# Side-chain substitutions in a minibinder against the toxin Doc

This site on Doc, a toxin from Streptomyces, posed a problem of mixed chemistry. Valines, alanines and a leucine lay among serines, threonines and charged residues, many of them basic. A binder had to cover the apolar surface while compensating any polar groups it cut off from water.

Every structure and outcome here is a prediction, with no experimental measurement behind it.

Target sequence: MSEPLYVDVSWLLDVQGIALGHDDVSVTDYSSLVAAVARHKTRTPTLAESNPDAAWRAAALLHTIVRLEPLPHRNSLFVAFVTTQYLDQSGEGIDPPYGALSDLIRKARETRLKIYDIADTLRSWRI

Starting binder: DDDDDDDDDDDDDDGGILRGMTRRERRRFRRFKRDLNQARRKILKLAEDYGMPPEETKEVLKNIKMELNRRFYN

Computed backbone of the complex, before any changes:
Amino acid sequence: MSEPLYVDVSWLLDVQGIALGHDDVSVTDYSSLVAAVARHKTRTPTLAESNPDAAWRAAALLHTIVRLEPLPHRNSLFVAFVTTQYLDQSGEGIDPPYGALSDLIRKARETRLKIYDIADTLRSWRI
Amino acid sequence: DDDDDDDDDDDDDDGGILRGMTRRERRRFRRFKRDLNQARRKILKLAEDYGMPPEETKEVLKNIKMELNRRFYN
Repeated sequence: MSEPLYVDVSWLLDVQGIALGHDDVSVTDYSSLVAAVARHKTRTPTLAESNPDAAWRAAALLHTIVRLEPLPHRNSLFVAFVTTQYLDQSGEGIDPPYGALSDLIRKARETRLKIYDIADTLRSWRI
Repeated sequence: DDDDDDDDDDDDDDGGILRGMTRRERRRFRRFKRDLNQARRKILKLAEDYGMPPEETKEVLKNIKMELNRRFYN
């Protein structure tokens, strides 16, 4: 156990390039990526969890990117790659049912789903 | 170039980085300060909307400044 994996804006931009191509990096809203990185690094979540795990930190990235929309389009695809890459690199990879990650991301965008709810869902998919 | 709005940021650099900066470097520094303010506002909005505790919010704001300082010096 376990130092948490902490990522930075460069890591997010690398994921964007792998998932979507590097040509659009210049139009990315950098301050939204900074906000997502800053939020996932917190030591104390807003809910009853006493110690943030990889699922909570992935949920912080997912929620913040979905709400702030750093890209002009394809933010849902971007956040799906961010979430899976973060969890894989944390050693907490997921195997969601077909379409379930897309549904979770849509729900996070369209409702007031909180980081805690997102994290619980991600934990339910852990390999 | 209009610089008045950019001068309300106030103390990221007292170690001499502004001393000796060209006008291009000062503009780049002001843009980084704008990025800082934009990220702060976004986090404060999320904190209000989702009930983030004040102590967590302060930590996130500190983390924003650290991330932008890394970019500026790289």

The 74-residue binder met Doc with two helices joined by a loop. Each candidate was made from the best design so far, called the parent sequence, and compared with it. All substitutions were in the binder.

## The helix ends beside the loop

The first change was Y50F, and its predicted effect was a tighter hold on the target. Near the end of helix 1, the binder's tyrosine had rested against Doc's H63 and R112 and hydrogen-bonded to its R67. Phenylalanine kept those neighbors but lay against R67 instead, and binder V60 gained contact with target T42. The ring, which can cover the aliphatic stems of arginines, apparently mattered more than the hydroxyl. Y50F was carried forward.

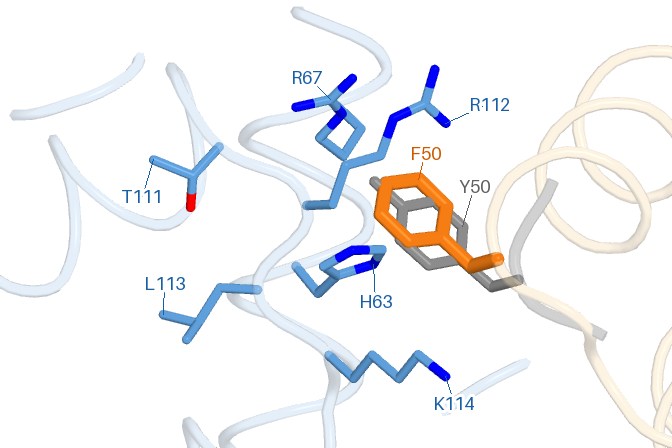
Y50F beside target H63, R67 and R112, with the old side chain in gray, the new one in orange and target residues in blue. Each close-up shows one of several predicted models, with close polar atoms joined by dashes; a bond that most other predictions lack is treated as absent in the text.

When introduced into this binder, E56K had no clear effect on predicted binding. The glutamate, early in helix 2, had only grazed Doc. Lysine reached target T42 and W56, hydrogen-bonding to T42 and the backbone of T44. Meanwhile, binder A39 lost target V34 and binder E67 lost target V9. Gains and losses may have cancelled, and the parent sequence stayed.

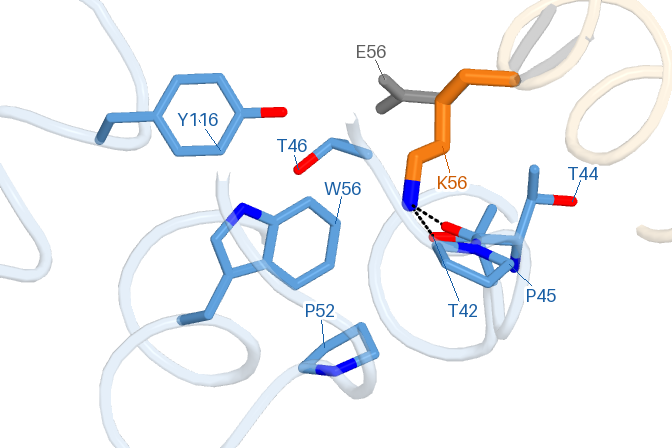
E56K with target T42, T44 and W56.

## The central faces of the helices

For the binder carrying I43L+E59M+N63E, the modelled association was strongly disfavored relative to the parent sequence. In helix 1, leucine lost the contact that isoleucine had made with target A35. In helix 2, methionine stayed against target T42 and R43 but gave up the hydrogen bond to the R43 backbone. Binder E63 traded the bond to the backbone of target A38 for a salt bridge with target K41. Losing the backbone bonds was plausibly costly, though the candidate isolated no single substitution.

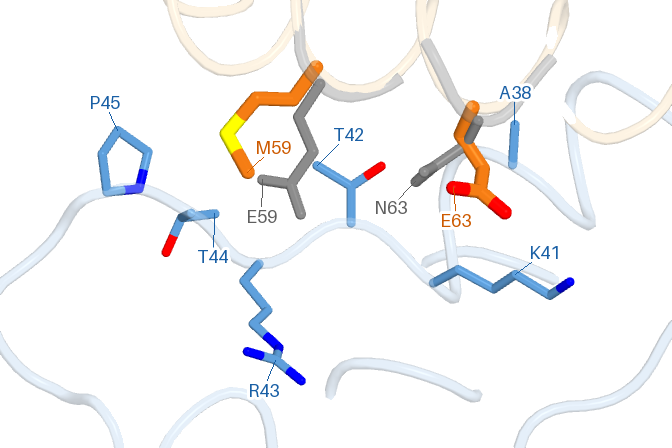
E59M+N63E with target A38, K41, T42 and R43.

In silico, the N63D variant's affinity declined sharply relative to the parent sequence. Asparagine had touched target A38 and hydrogen-bonded to its backbone, whereas the variant could not be placed reliably on Doc. Aspartate is almost the same size but has no amide to donate a hydrogen bond, which suggested that this position needed a donor.

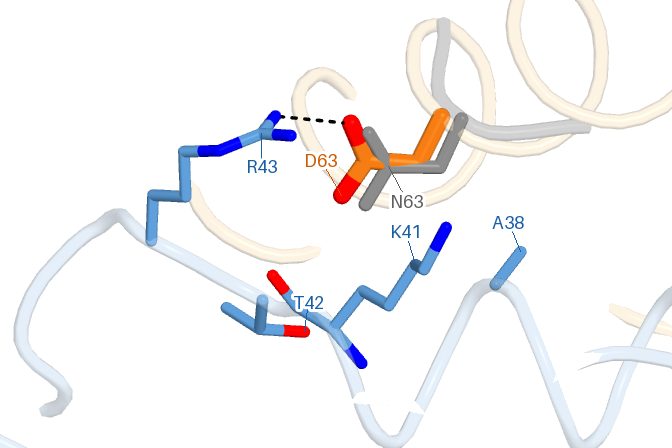
N63D with target A38, K41 and T42.

The change V60L gave a much looser predicted hold. In helix 2, the valine had nestled against target A38, R39 and T42. With leucine, no dependable bound arrangement emerged. The space may have been too shallow for a longer side chain, although there were no new contacts to confirm this.

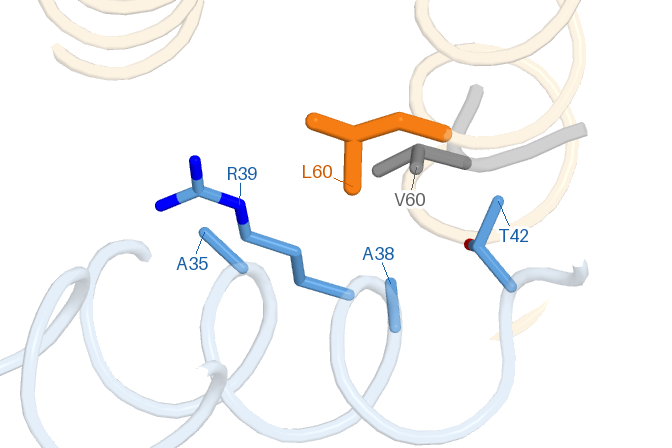
V60L among target A35, A38, R39 and T42.

Introducing A39R severely impaired predicted binding. The alanine in helix 1 had sat against target S31 and V34, and the arginine variant found no convincing position on Doc. Where a methyl group already reached the target, a long, charged side chain probably had nowhere to go.

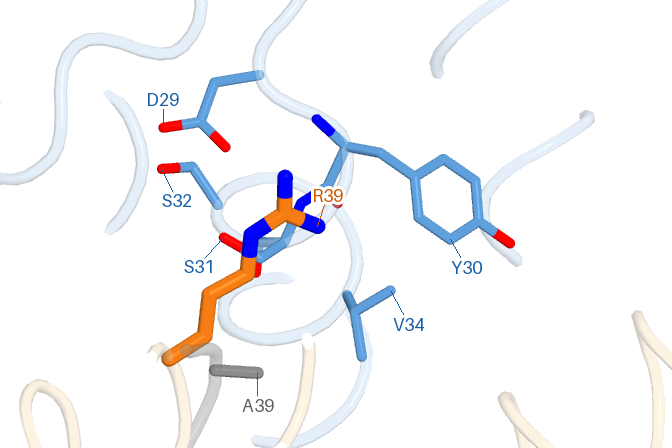
A39R laid onto the earlier design's pose, near target S31, S32 and V34.

## The rim and the neighboring helix positions

With E56D, the computed association was on par with that of the parent sequence. Unlike the loosely engaged glutamate, the shorter aspartate touched target P45 and T46 and hydrogen-bonded to both the side chain and backbone of T46. Binder M52 lost target R39, however, and binder V60 lost target T42. As with lysine, new bonds at position 56 brought no net benefit, and the substitution was not kept.

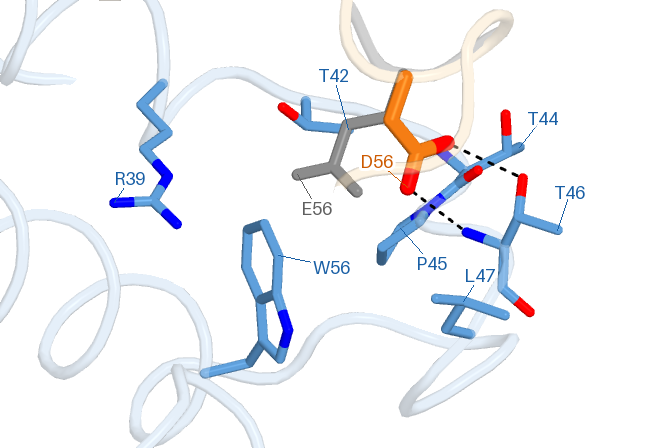
E56D beside target T44, P45 and T46.

The L46F variant's computed affinity declined relative to the parent sequence. Leucine in helix 1 had lain against target R67 and L68. Phenylalanine kept R67 and reached Doc's R39, H63 and T64, but lost its L68. The wider reach of a rigid ring seemed a poor exchange for apolar contact between leucines.

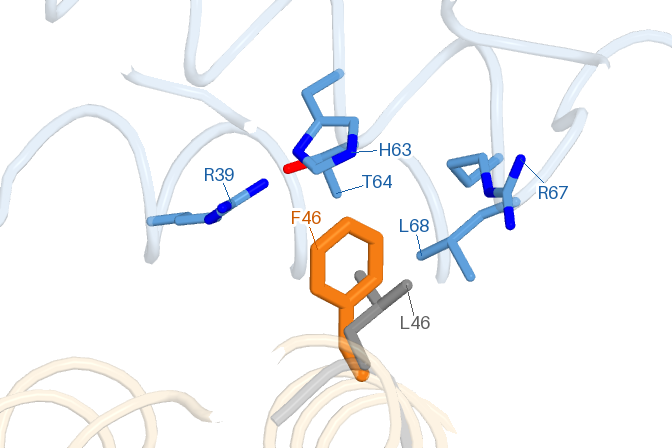
L46F among target R39, H63, T64, R67 and L68.

The combined change Q38R+D49E+R71I tightened the predicted hold. In helix 1, position 38 exchanged a hydrogen bond to target S31 for a salt bridge with target D29. Position 49, whose backbone had bonded to target R112, now formed a salt bridge with target R67. Late in helix 2, position 71 left target Y30 and settled against target V9, while binder A39 lost target V34. Charge pairing and apolar burial could both have helped, but their shares could not be separated. All three substitutions were carried forward.

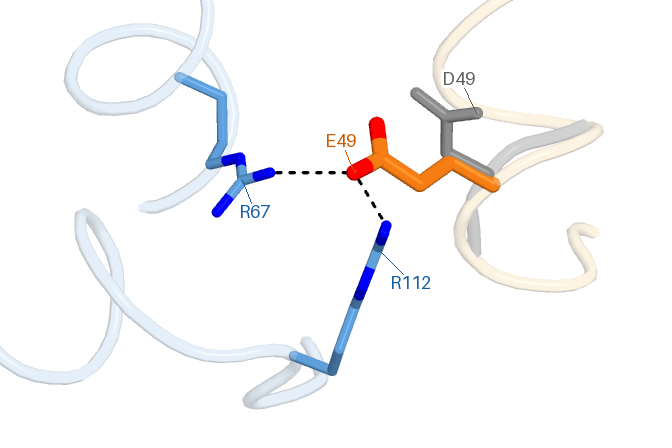
D49E with target R67 and R112.

When introduced into the new parent sequence, N63Q greatly impaired predicted binding. Glutamine touched target A38 and K41 but no longer bonded to the A38 backbone. Binder E59 also lost its hold on target R43, and binder M52 lost target R39. Glutamine has the same amide as asparagine on a longer stem, so a donor apparently had to be of the proper length as well.

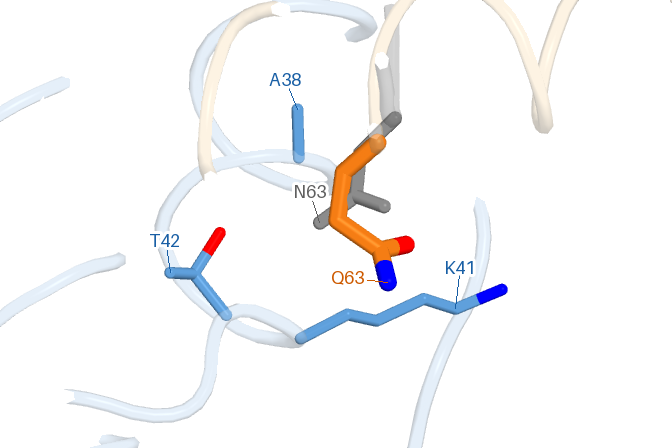
N63Q with target A38, K41 and T42.

For the binder carrying F50D+E56D+I71R, the predicted association was disfavored relative to the parent sequence. Binder D50 kept target H63 and formed a salt bridge with target R67, but lost the ring's contact with target R112. Binder D56 again bonded to target T46, while the restored arginine at 71 left target V9 and found no stable partner. Elsewhere, helix 1 gained contacts at Doc's Y30 and V34, but binder L46 and E67 lost some of theirs. E56D alone had been neutral in an earlier parent sequence, so the removal of apolar side chains at 50, 71 or both was the likelier cause.

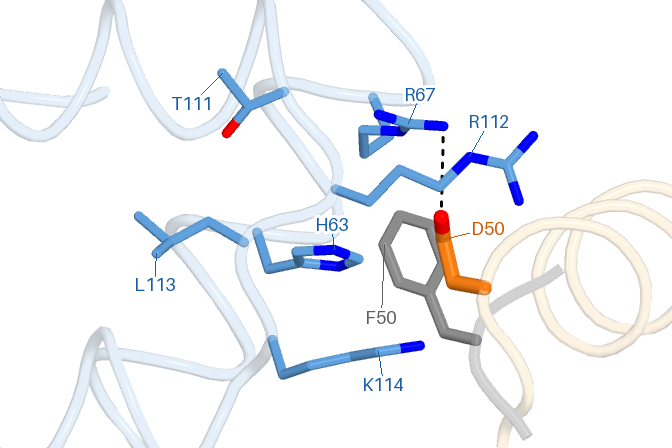
F50D with target H63, R67 and R112.

## The loop and the length of helix 1

The change M52I left the predicted hold neither tighter nor looser. Methionine in the binder's loop had leaned on target R39, which the shorter, branched isoleucine scarcely reached. That contact therefore seemed to contribute little by itself. Methionine was retained.

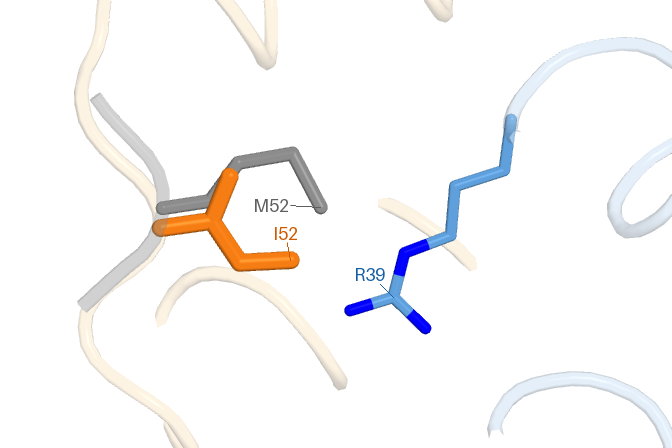
M52I beside target R39.

Introducing D35N improved predicted binding. The aspartate in helix 1 had only brushed target S31, whereas asparagine hydrogen-bonded to the backbone of Doc's Y30 and S31. Binder E67 also came against target D8, despite their like charges. The amide probably helped by supplying a donor that aspartate lacked, and perhaps by removing a negative charge near target D29. D35N was carried forward.

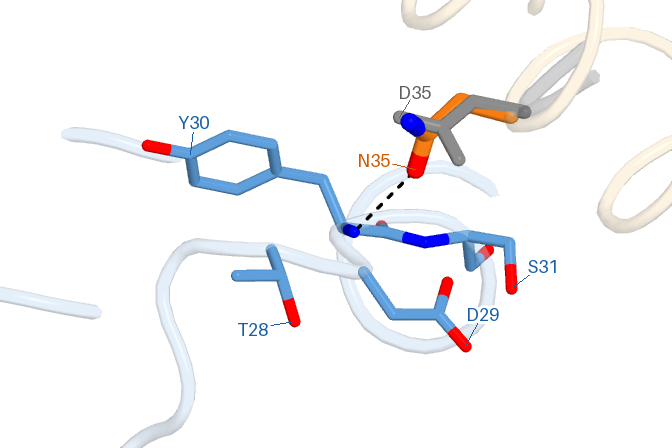
D35N with target D29, Y30 and S31.

For the binder carrying L46M, the modelled association was on par with that of the parent sequence. Methionine preserved the leucine's contacts with target R67 and L68 and added target H63 and T64. This fitted the idea that staying against Doc's L68, which phenylalanine had not done, mattered more than touching additional residues. Leucine stayed in place.

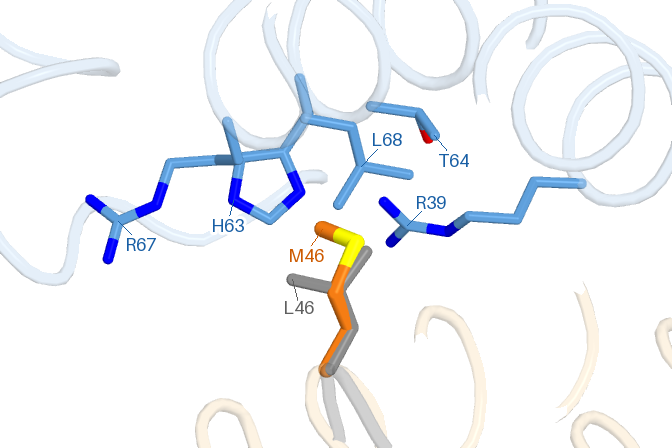
L46M among target H63, T64, R67 and L68.

In silico, the E49Q variant's affinity roughly matched that of the parent sequence. In this parent sequence, binder E49 bonded through its own backbone to target R112, and the earlier salt bridge with target R67 was not seen. Glutamine made the same backbone bond, so the charge appeared dispensable. The substitution was not adopted.

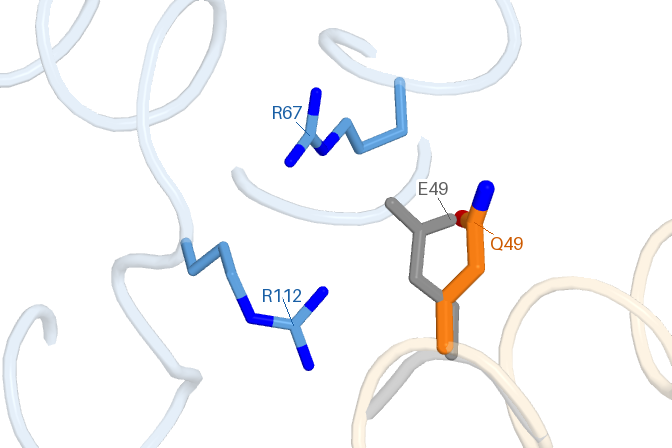
E49Q with target R67 and R112.

## The surface from Doc's Y30 to A38

The change N35L+N63T+I71F made the predicted hold far looser. Binder L35 touched target Y30 and S31 without bonding to their backbone, and binder T63 likewise touched target A38 without the asparagine's hydrogen bond. Binder F71 kept the isoleucine's neighbors, by now target V9 and Y30. Among other losses, binder E59 no longer bonded to the backbone of target R43. The missing backbone bonds offered a plausible explanation, though no single substitution could be blamed.

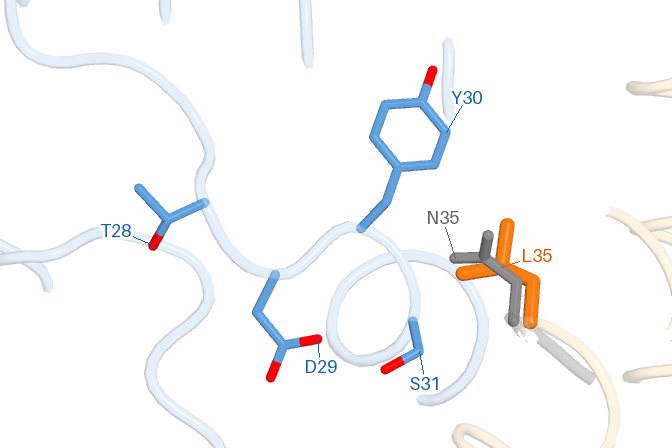
N35L with target D29, Y30 and S31.

When introduced into the binder, A39M severely impaired predicted binding. Alanine had fitted against target S31, but the methionine variant yielded no trustworthy model of the complex. Because methionine is uncharged, the bulk it shares with arginine was the more likely problem at this position.

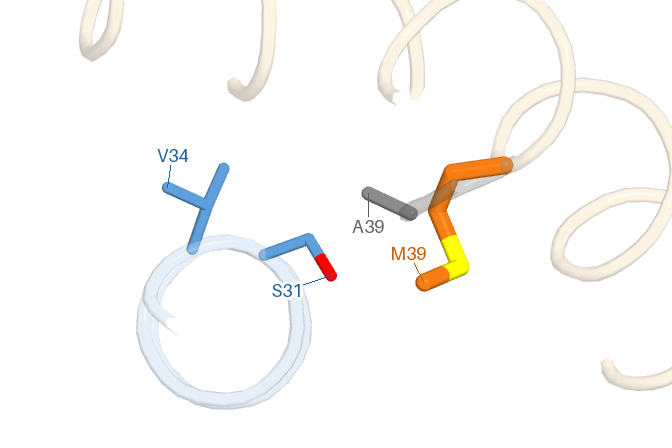
A39M beside target S31 and V34.

With L68Q in the binder's second helix, the computed association was strongly disfavored relative to the parent sequence. Glutamine touched target V34, as leucine had. Farther away, binder N35 lost its bond to the backbone of target S31, binder V60 lost target T42, and the charge of binder E67 no longer lay close to target D8. The local contacts did not explain so large a decline, though partly burying a polar amide against valine may have been costly.

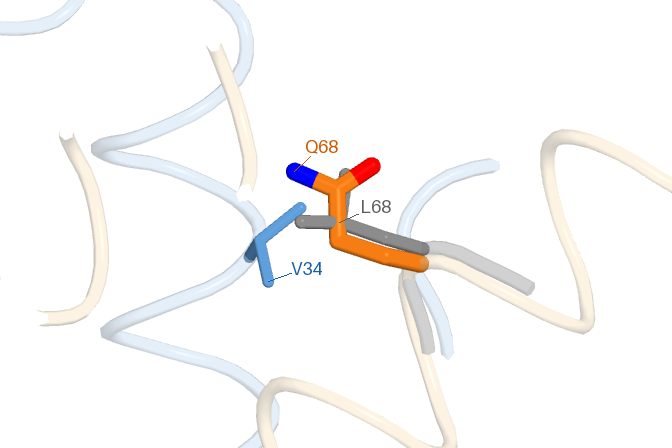
Binder L68Q beside target V34.

The A39L variant's computed affinity fell far below that of the parent sequence. Where alanine had rested against target S31, leucine left the binder's placement uncertain. Together with arginine and methionine, it suggested that the helices approached too closely here to admit a large side chain, whether charged or apolar.

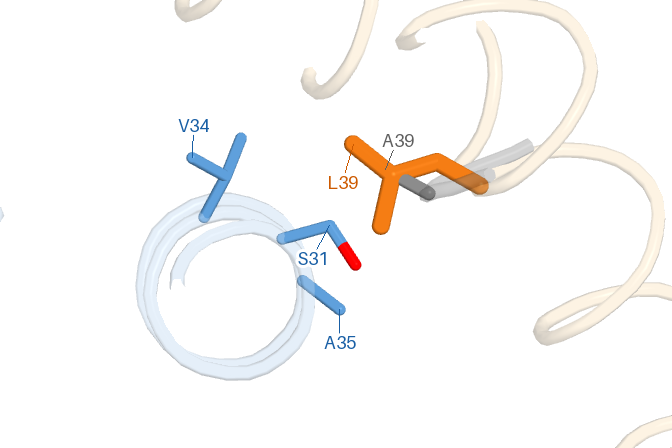
A39L with target S31, V34 and A35.

## The whole interface

The best design carried D35N+Q38R+D49E+Y50F+R71I. Its predicted binding was far better than that of the starting binder, and its interface was modelled with confidence.

Final binder: DDDDDDDDDDDDDDGGILRGMTRRERRRFRRFKRNLNRARRKILKLAEEFGMPPEETKEVLKNIKMELNRIFYN

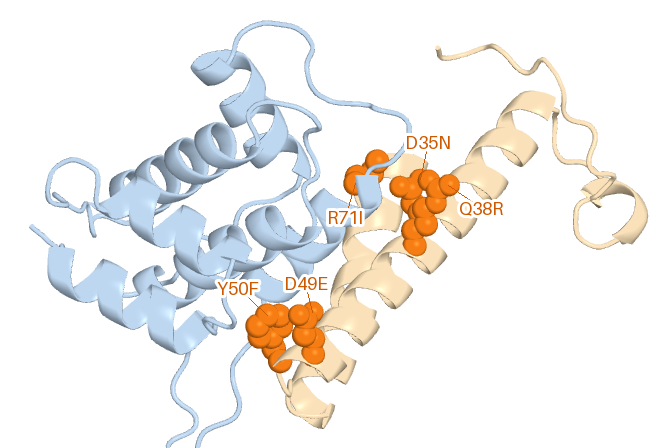
The final complex, with Doc in pale blue, the binder in pale orange and the side chains that differ from the start as orange spheres.

In the center of the interface, the predictions favored closely fitting apolar side chains: alanine at binder position 39 against target S31, valine at 60 against target A38, R39 and T42, and leucine at 68 against target V34. Toward Doc's basic patch, they favored leucine or methionine at 46, reaching target L68, and phenylalanine at 50, among target H63, R67 and R112. Where Doc offered its backbone, they favored asparagine, at binder position 35 for target Y30 and S31 and at 63 for target A38.

Binder R38, E49 and I71 were favored as a group, although the charge at 49 seemed optional. Binder positions 52 and 56 tolerated the substitutions tried singly, without gain. Binder K42, I43, E59, I64 and E67 also lined the interface but were never varied alone, so their preferences remained open.

The predictions argued against bulky residues at binder position 39, a longer side chain at 60, an aromatic ring at 46 and a polar group at 68. They also disfavored every replacement tried for the asparagine at 63, even its closest chemical relatives.